# Side-chain swaps in a nanobody against a bacterial response regulator

The target is a two-component system response regulator, or possibly one domain of it, from unclassified Candidatus Omnitrophota: MEKKKILVIDDEVNVTSLVKTRLEFHNYYVVPCYTSKRGLEITIREKPDLILMDVMMPDINGYELCKELKANPKTRTVPVILFSAKESDKHKMHEKCMEVGAQDYILKPYEQKELLDKIEKIITKKR

The starting binder is a nanobody (VHH): QVQLVETGGGLVQAGGSLRLSCVASGGTGRVNNVGWFRQAPGKERDFVAGIEMLFGNTYYQDSVKGRFTISRDNAKNTVYLQMNSLKPEDTAVYYCKAFKLTSWRSKGDSSVWGRGTLVTVSS

Computed backbone of the complex, before any changes:
Amino acid sequence: MEKKKILVIDDEVNVTSLVKTRLEFHNYYVVPCYTSKRGLEITIREKPDLILMDVMMPDINGYELCKELKANPKTRTVPVILFSAKESDKHKMHEKCMEVGAQDYILKPYEQKELLDKIEKIITKKR
Amino acid sequence: QVQLVETGGGLVQAGGSLRLSCVASGGTGRVNNVGWFRQAPGKERDFVAGIEMLFGNTYYQDSVKGRFTISRDNAKNTVYLQMNSLKPEDTAVYYCKAFKLTSWRSKGDSSVWGRGTLVTVSS
């Protein structure tokens, strides 16, 4: 079975490394991206099956980058899960996802099973 | 340019059902997502349910899960909200909101609201 490709966009190297390791253990191919500025370019080049993207990044935040990805015909079909550090706004996260075009979100801190379940649900449905 | 029209509101007794429709027109709607929101008297407008148009993913506020179902008919540019097992606390004006495909650099409004449809659930 060909591995599904996941692009992880997060400027925090330690977080990205942990997520990469965990996803690779679960038989995903993981491409890290440490800056939001290259997110669109890398998405076009790598053609991932799913993007995990942190919201809080310098320059272009994850909300803004998600809108850009969904506005571009070459990338808008790639599903996006947002990582948000703000736990107090879970009631508003559904509206925010619709505003920016994200398919789901995960509030930090999160359980690994929650992340894996959300990824599998979206990747399986993409067909 | 996109216009949204909600229909299907009305008066219903508790335990009853209603189906709301949100019809998009007036533009060339490459609408990315559609959501239903509601506003009860004296309260803030609150999210109810949403649907992502490309993949069909759906989202629900916890208080409506299992009772409400959002769905779409892309051929008719219509999004539905099936509301079952209605309760008096579901009484509100229901609005649909469409989110358009726009760049984050766009200064224009990337979303549009419908005018709303009143749902009243009596005891």

The site on the target includes helical residues from E64 to A71 and from K90 to V100, with loop residues R76 to P79 and G101 to Q103. It mixes lysines and glutamates with nonpolar side chains. Numbering runs sequentially along each chain and follows no antibody scheme. All structures and binding effects here are computed predictions, and none has been measured. Each mutant is built on, and compared with, the best design so far, called the incumbent.

## W104N

Binder W104, in CDR3, has no assignable contacts, because the starting design cannot be placed reliably on the target. Swapping it for asparagine is predicted to be harmful. The mutant's placement is also uncertain, so no contact explains the loss.

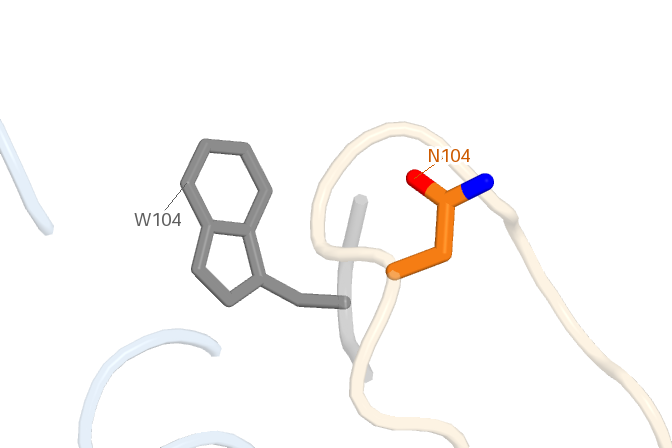
W104N, with the old binder laid onto the new pose, shows the old side chain in gray and the new in orange, while target residues, blue in close-ups, are too distant to appear. These views use one predicted model apiece and draw its polar contacts as dashes; only those that persist from model to model count as bonds in the text.

## G50Y

Tyrosine adds a large ring at binder G50 in CDR2, whose target neighbors are unknown. The swap is predicted to destabilize the complex. No dependable pose emerges to suggest why.

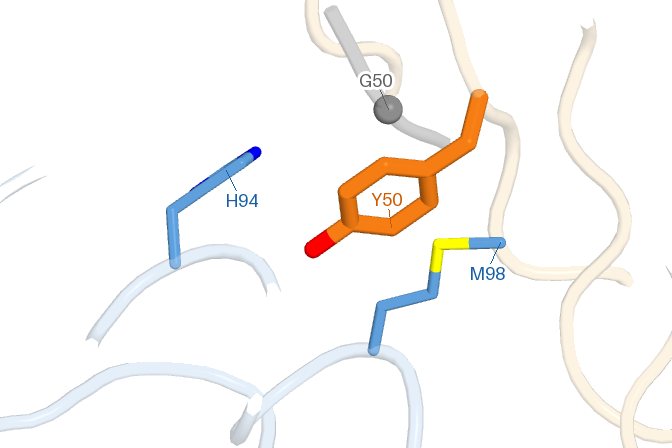
G50Y is shown with target H94 and M98.

## K97Y

Binder K97, at the base of CDR3 and likewise without known partners, trades its charge for an aromatic ring. This is predicted to be harmful. The binding geometry stays unresolved, and so does the cause.

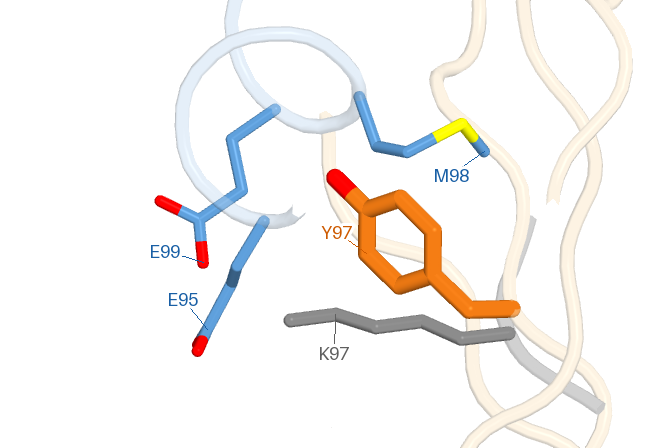
K97Y appears beside target E95, M98 and E99.

## G50F

Binder G50, still without defined contacts, now becomes phenylalanine. The swap is predicted to destabilize the complex, and the starting design remains the incumbent. Both rings fare badly here, perhaps for lack of room, but there is no trustworthy pose to check.

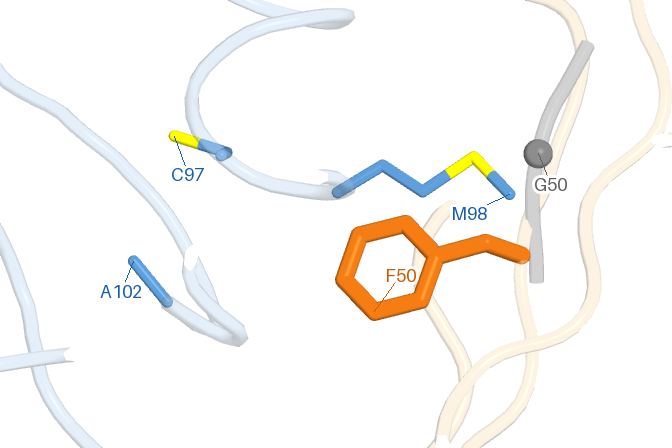
G50F is drawn with target C97, M98 and A102.

## Y59F

This swap removes the hydroxyl from binder Y59, a CDR2 residue with no established partners. The modelled interface improves greatly, and the mutant becomes the incumbent. The nanobody now has a credible pose, with F59 against target H94, C97, M98 and D104. A plain ring probably suits this partly nonpolar patch, where a hydroxyl might shed water without gaining a hydrogen bond.

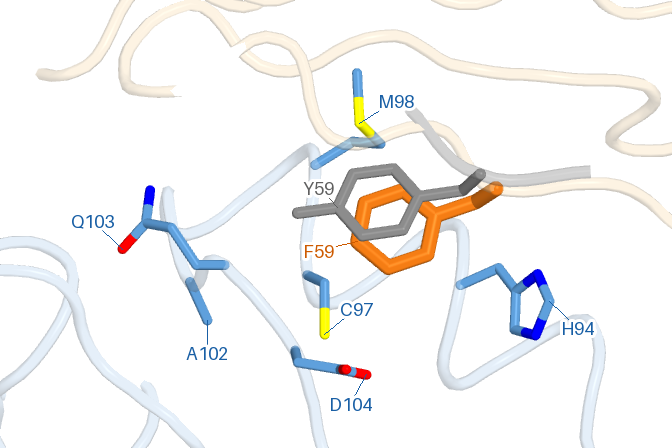
Y59F sits among target H94, C97, M98, A102, Q103 and D104.

## R30S, M53F and W104L

Binder R30 lies near the similarly charged target R76, binder M53 has no stable partner, and binder W104 rests on target I60, E64 and K67. Together, their swaps are predicted to be harmless but no help, so the incumbent stays.

Neither S30 nor F53 engages the target steadily, and L104 meets target E68. Binder F47 shifts from target E95 to H91, binder N57 gains a hydrogen bond to target K121, and binder S103 loses its bond to target E68. Relief of repulsion may offset the losses, but the effects cannot be separated.

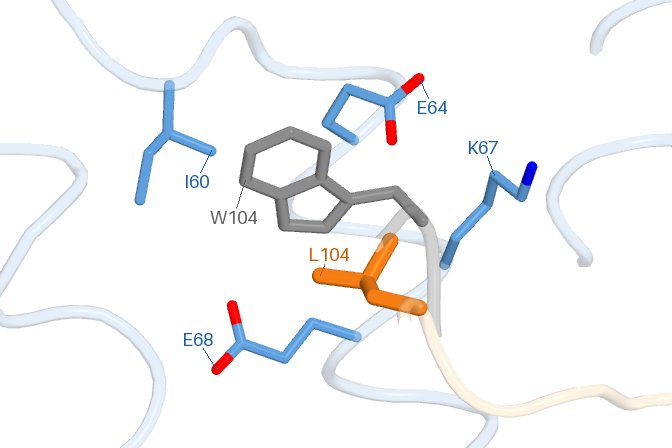
W104L is shown with target I60, E64, K67 and E68.

## F55L

Binder F55, in CDR2, lies against target P79, Q103, K125 and K126. With leucine there, the modelled interface deteriorates sharply. L55 touches only target T77. Despite some new contacts elsewhere, binder E52 stops packing against target Q103, N57 loses its hydrogen bond to that residue's backbone, and binder F47 leaves target E95. In this background, the ring seems to hold CDR2 in position.

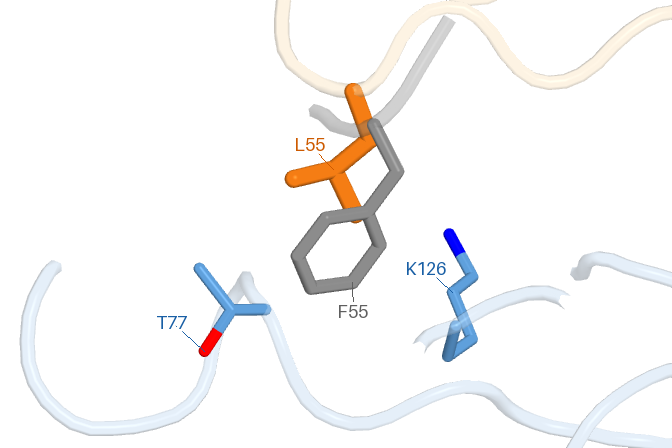
F55L, with the old binder laid onto the new pose, appears with target T77 and K126.

## E52Q

Binder E52, in CDR2, touches and hydrogen-bonds to target Q103. Converting its carboxylate to an amide is predicted to stabilize the complex, and the swap is carried forward.

Q52 keeps that bond, adds another to the backbone of target A102, and packs against target M98. Binder F47, L54 and F55 pick up target M98, R76 and T77 respectively, while F55 releases target K126. The likely advantage is that an amide is cheaper to bury and can donate a hydrogen bond to a backbone carbonyl.

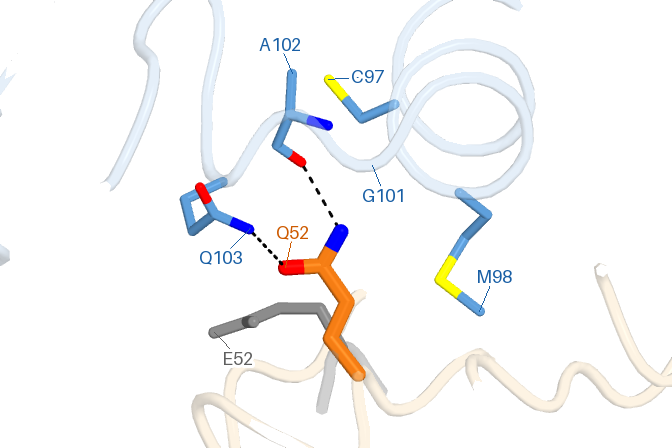
E52Q is drawn among target C97, M98, G101, A102 and Q103.

## T102K

Binder T102, in CDR3, only grazes target K67 and A71. Lysine leaves the modelled interface essentially unchanged and is not adopted. It brushes the same residues just as lightly, which suggests a mostly solvent-facing position.

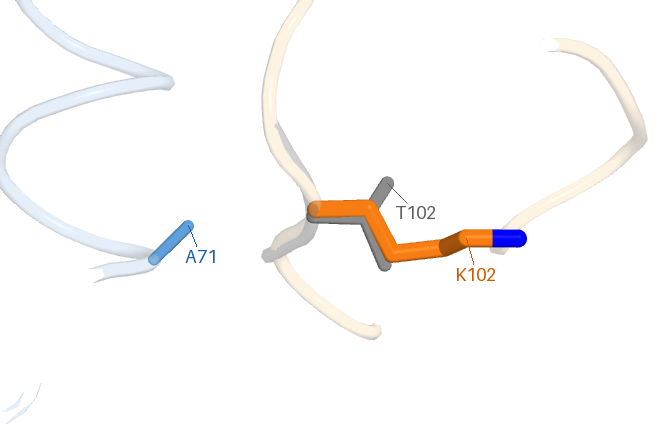
T102K is shown near target A71.

## W104I

Isoleucine replaces binder W104, which covers target I60, E64 and K67. The swap is predicted to be harmless, without enough gain to displace the incumbent. I104 contacts target E64, K67 and E68 and hydrogen-bonds to E68 through its own backbone, while binder L101 reaches target V100. These additions may just repay the loss of the broad ring.

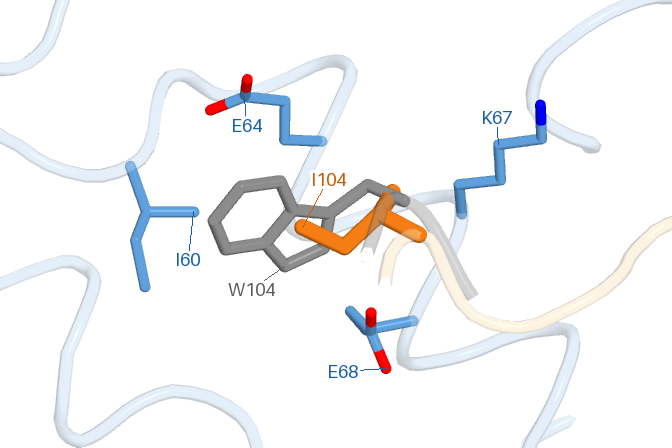
W104I appears with target I60, E64, K67 and E68.

## F55L alongside Q52

Binder F55, now resting on target T77, P79 and Q103, again becomes leucine. This time the predicted effect is neutral, and the incumbent keeps F55. L55 retains the same partners, and binder F59 adds target Q103. Only position 52 differs from the earlier F55L mutant, so Q52 plausibly anchors the loop well enough to make the ring dispensable.

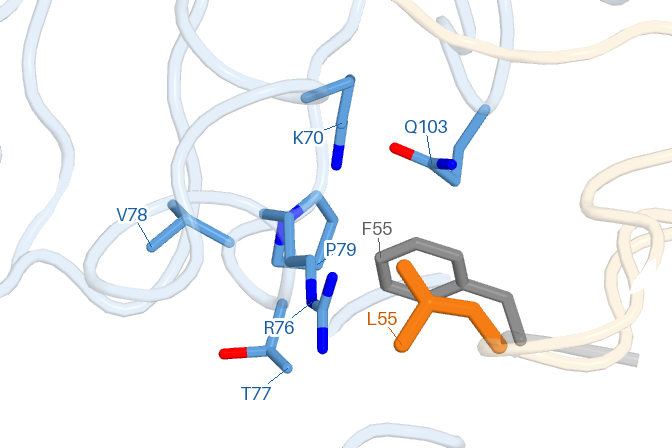
F55L is drawn with target K70, R76, T77, V78, P79 and Q103.

## N57T

Binder N57, in CDR2, hydrogen-bonds to the backbone of target Q103. With threonine, the modelled interface neither improves nor deteriorates appreciably, so N57 stays. T57 packs against Q103 instead, while binder L54 and F55 lose target R76 and T77 respectively. The hydrogen bond appears replaceable in this background.

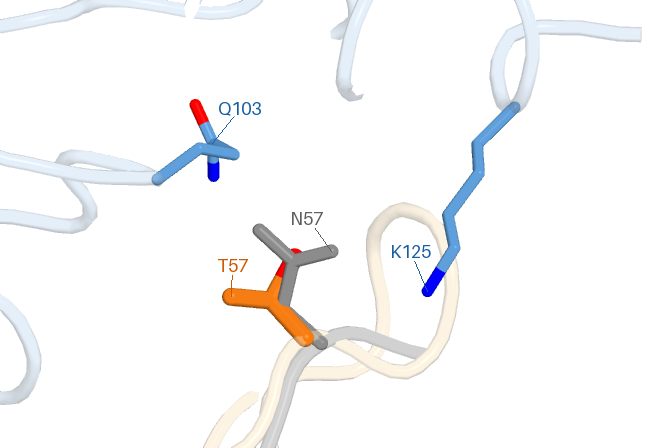
N57T is shown beside target Q103 and K125.

## F99L

Binder F99, in CDR3, spans target M98 and E99. Swapping it for leucine is predicted to be very harmful. L99 keeps E99 but loses M98, and new contacts from binder F59 and L101 to target Q103 and V100 do not compensate. Aromatic rings pack well against methionine, and leucine probably lacks the necessary reach.

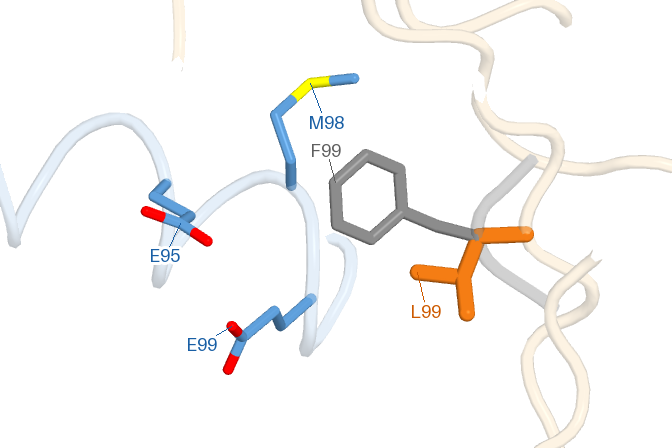
F99L appears with target E95, M98 and E99.

## Q52Y

Binder Q52 touches target M98 and hydrogen-bonds to target Q103 and the A102 backbone. Tyrosine in its place is predicted to destabilize the complex severely.

Y52 presses against target C97, M98, A102 and Q103, keeping the backbone bond but losing the one to Q103. Binder F59 moves off target M98 toward Q103 and D104, and binder F47 and L54 lose target E95 and R76 respectively. The bulky ring apparently gains its contacts at its neighbors' expense.

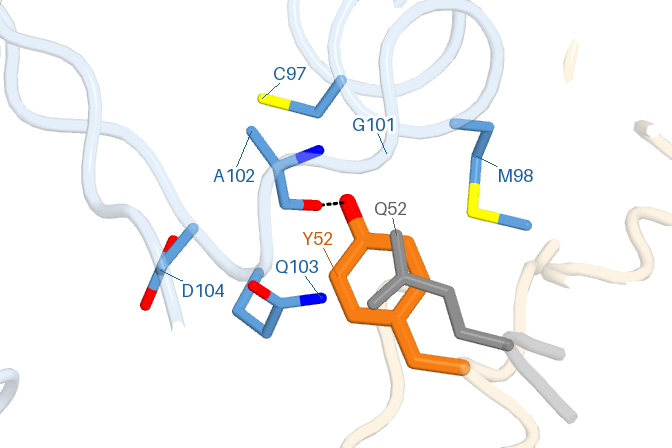
Q52Y sits among target C97, M98 and G101 through D104.

## N33V

Binder N33, in CDR1, lies against target M98 and hydrogen-bonds to its backbone. The swap to valine is predicted to be strongly harmful. The nanobody can no longer be placed with confidence. Valine's side chain cannot form that bond, which may be what sets the binder's register, though its branched shape could also disturb the loop.

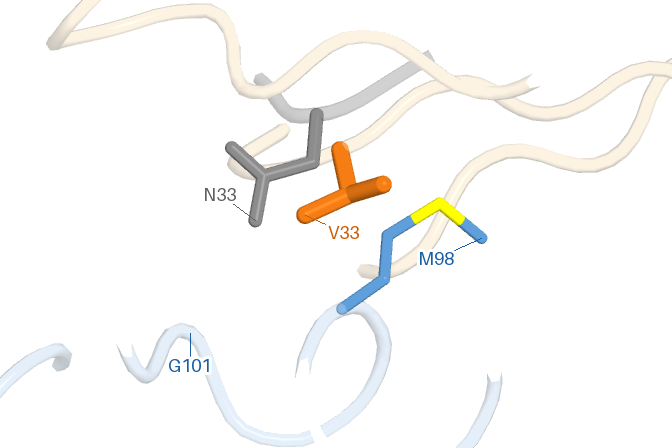
N33V is shown with target M98 and G101.

## L101I, T102K and W104I

In the binder's CDR3, L101 touches target K70, T102 skims target K67 and A71, and W104 covers target I60, E64 and K67. The combined swaps are predicted to be helpful, and this mutant becomes the incumbent.

I101 contacts target K67, K70, E99 and V100, while K102 stays peripheral. I104 again meets target E64, K67 and E68, with its backbone bond to E68. Since T102K and W104I are each neutral alone, the wider packing of I101 is a plausible explanation. However, L101I is never tested by itself, and the gain may need the combination.

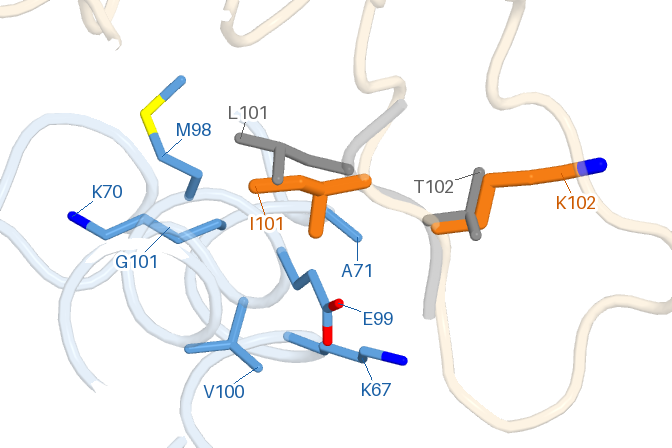
L101I and T102K are drawn with target K67, K70, A71 and M98 through G101.

## T28V

Binder T28, in CDR1, makes no lasting contact with the target. Valine is predicted to make little difference, and the incumbent stands. V28 has no steady partner either, probably because the position lies outside the interface.

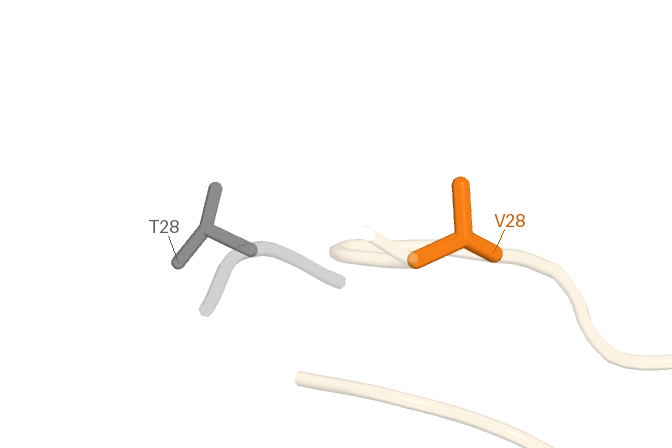
T28V is shown with the old binder laid onto the new pose and no target residue near enough to draw.

## The resulting design

The best design overall carries E52Q, Y59F, L101I, T102K and W104I: QVQLVETGGGLVQAGGSLRLSCVASGGTGRVNNVGWFRQAPGKERDFVAGIQMLFGNTFYQDSVKGRFTISRDNAKNTVYLQMNSLKPEDTAVYYCKAFKIKSIRSKGDSSVWGRGTLVTVSS

Its modelled interface is confidently defined and greatly improved over the start.

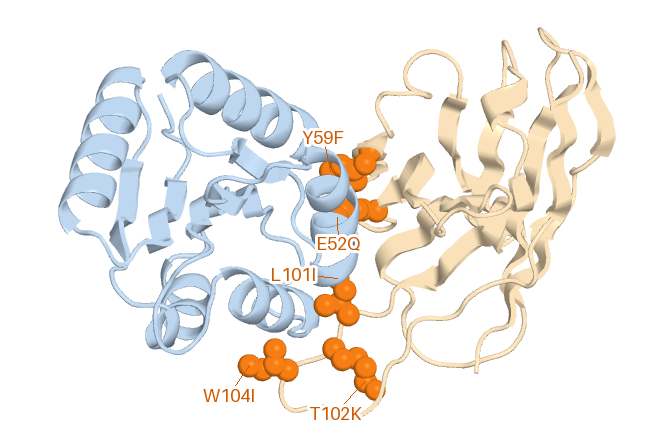
The whole complex shows the target in pale blue and the binder in pale orange, with side chains that differ from the start as orange spheres.

## What this target wants from a binder

The predictions favor a binder that surrounds target M98 and hydrogen-bonds to the nearby backbone. That calls for phenylalanine at binder positions 59 and 99 and neutral amides at N33 and Q52. The framework adds contacts that no swap tests: binder F37 and F47 pack around target E95, and binder D62 forms a salt bridge with target K90.

On the flanks, the predictions favor isoleucines at binder positions 101 and 104, introduced together with K102, against the target helix around K67. Binder position 55 takes a hydrophobic side chain near target P79, with phenylalanine the safer choice because leucine is tolerated only alongside Q52.

In the binder, the predictions argue against a ring hydroxyl at 59, a carboxylate or bulky ring at 52, valine at 33 and leucine at 99. Rings at 50, tyrosine at 97 and asparagine at 104 are also disfavored, though they are tested only in the poorly placed starting design. Extra contacts elsewhere are not expected to make up for a looser hold on target M98.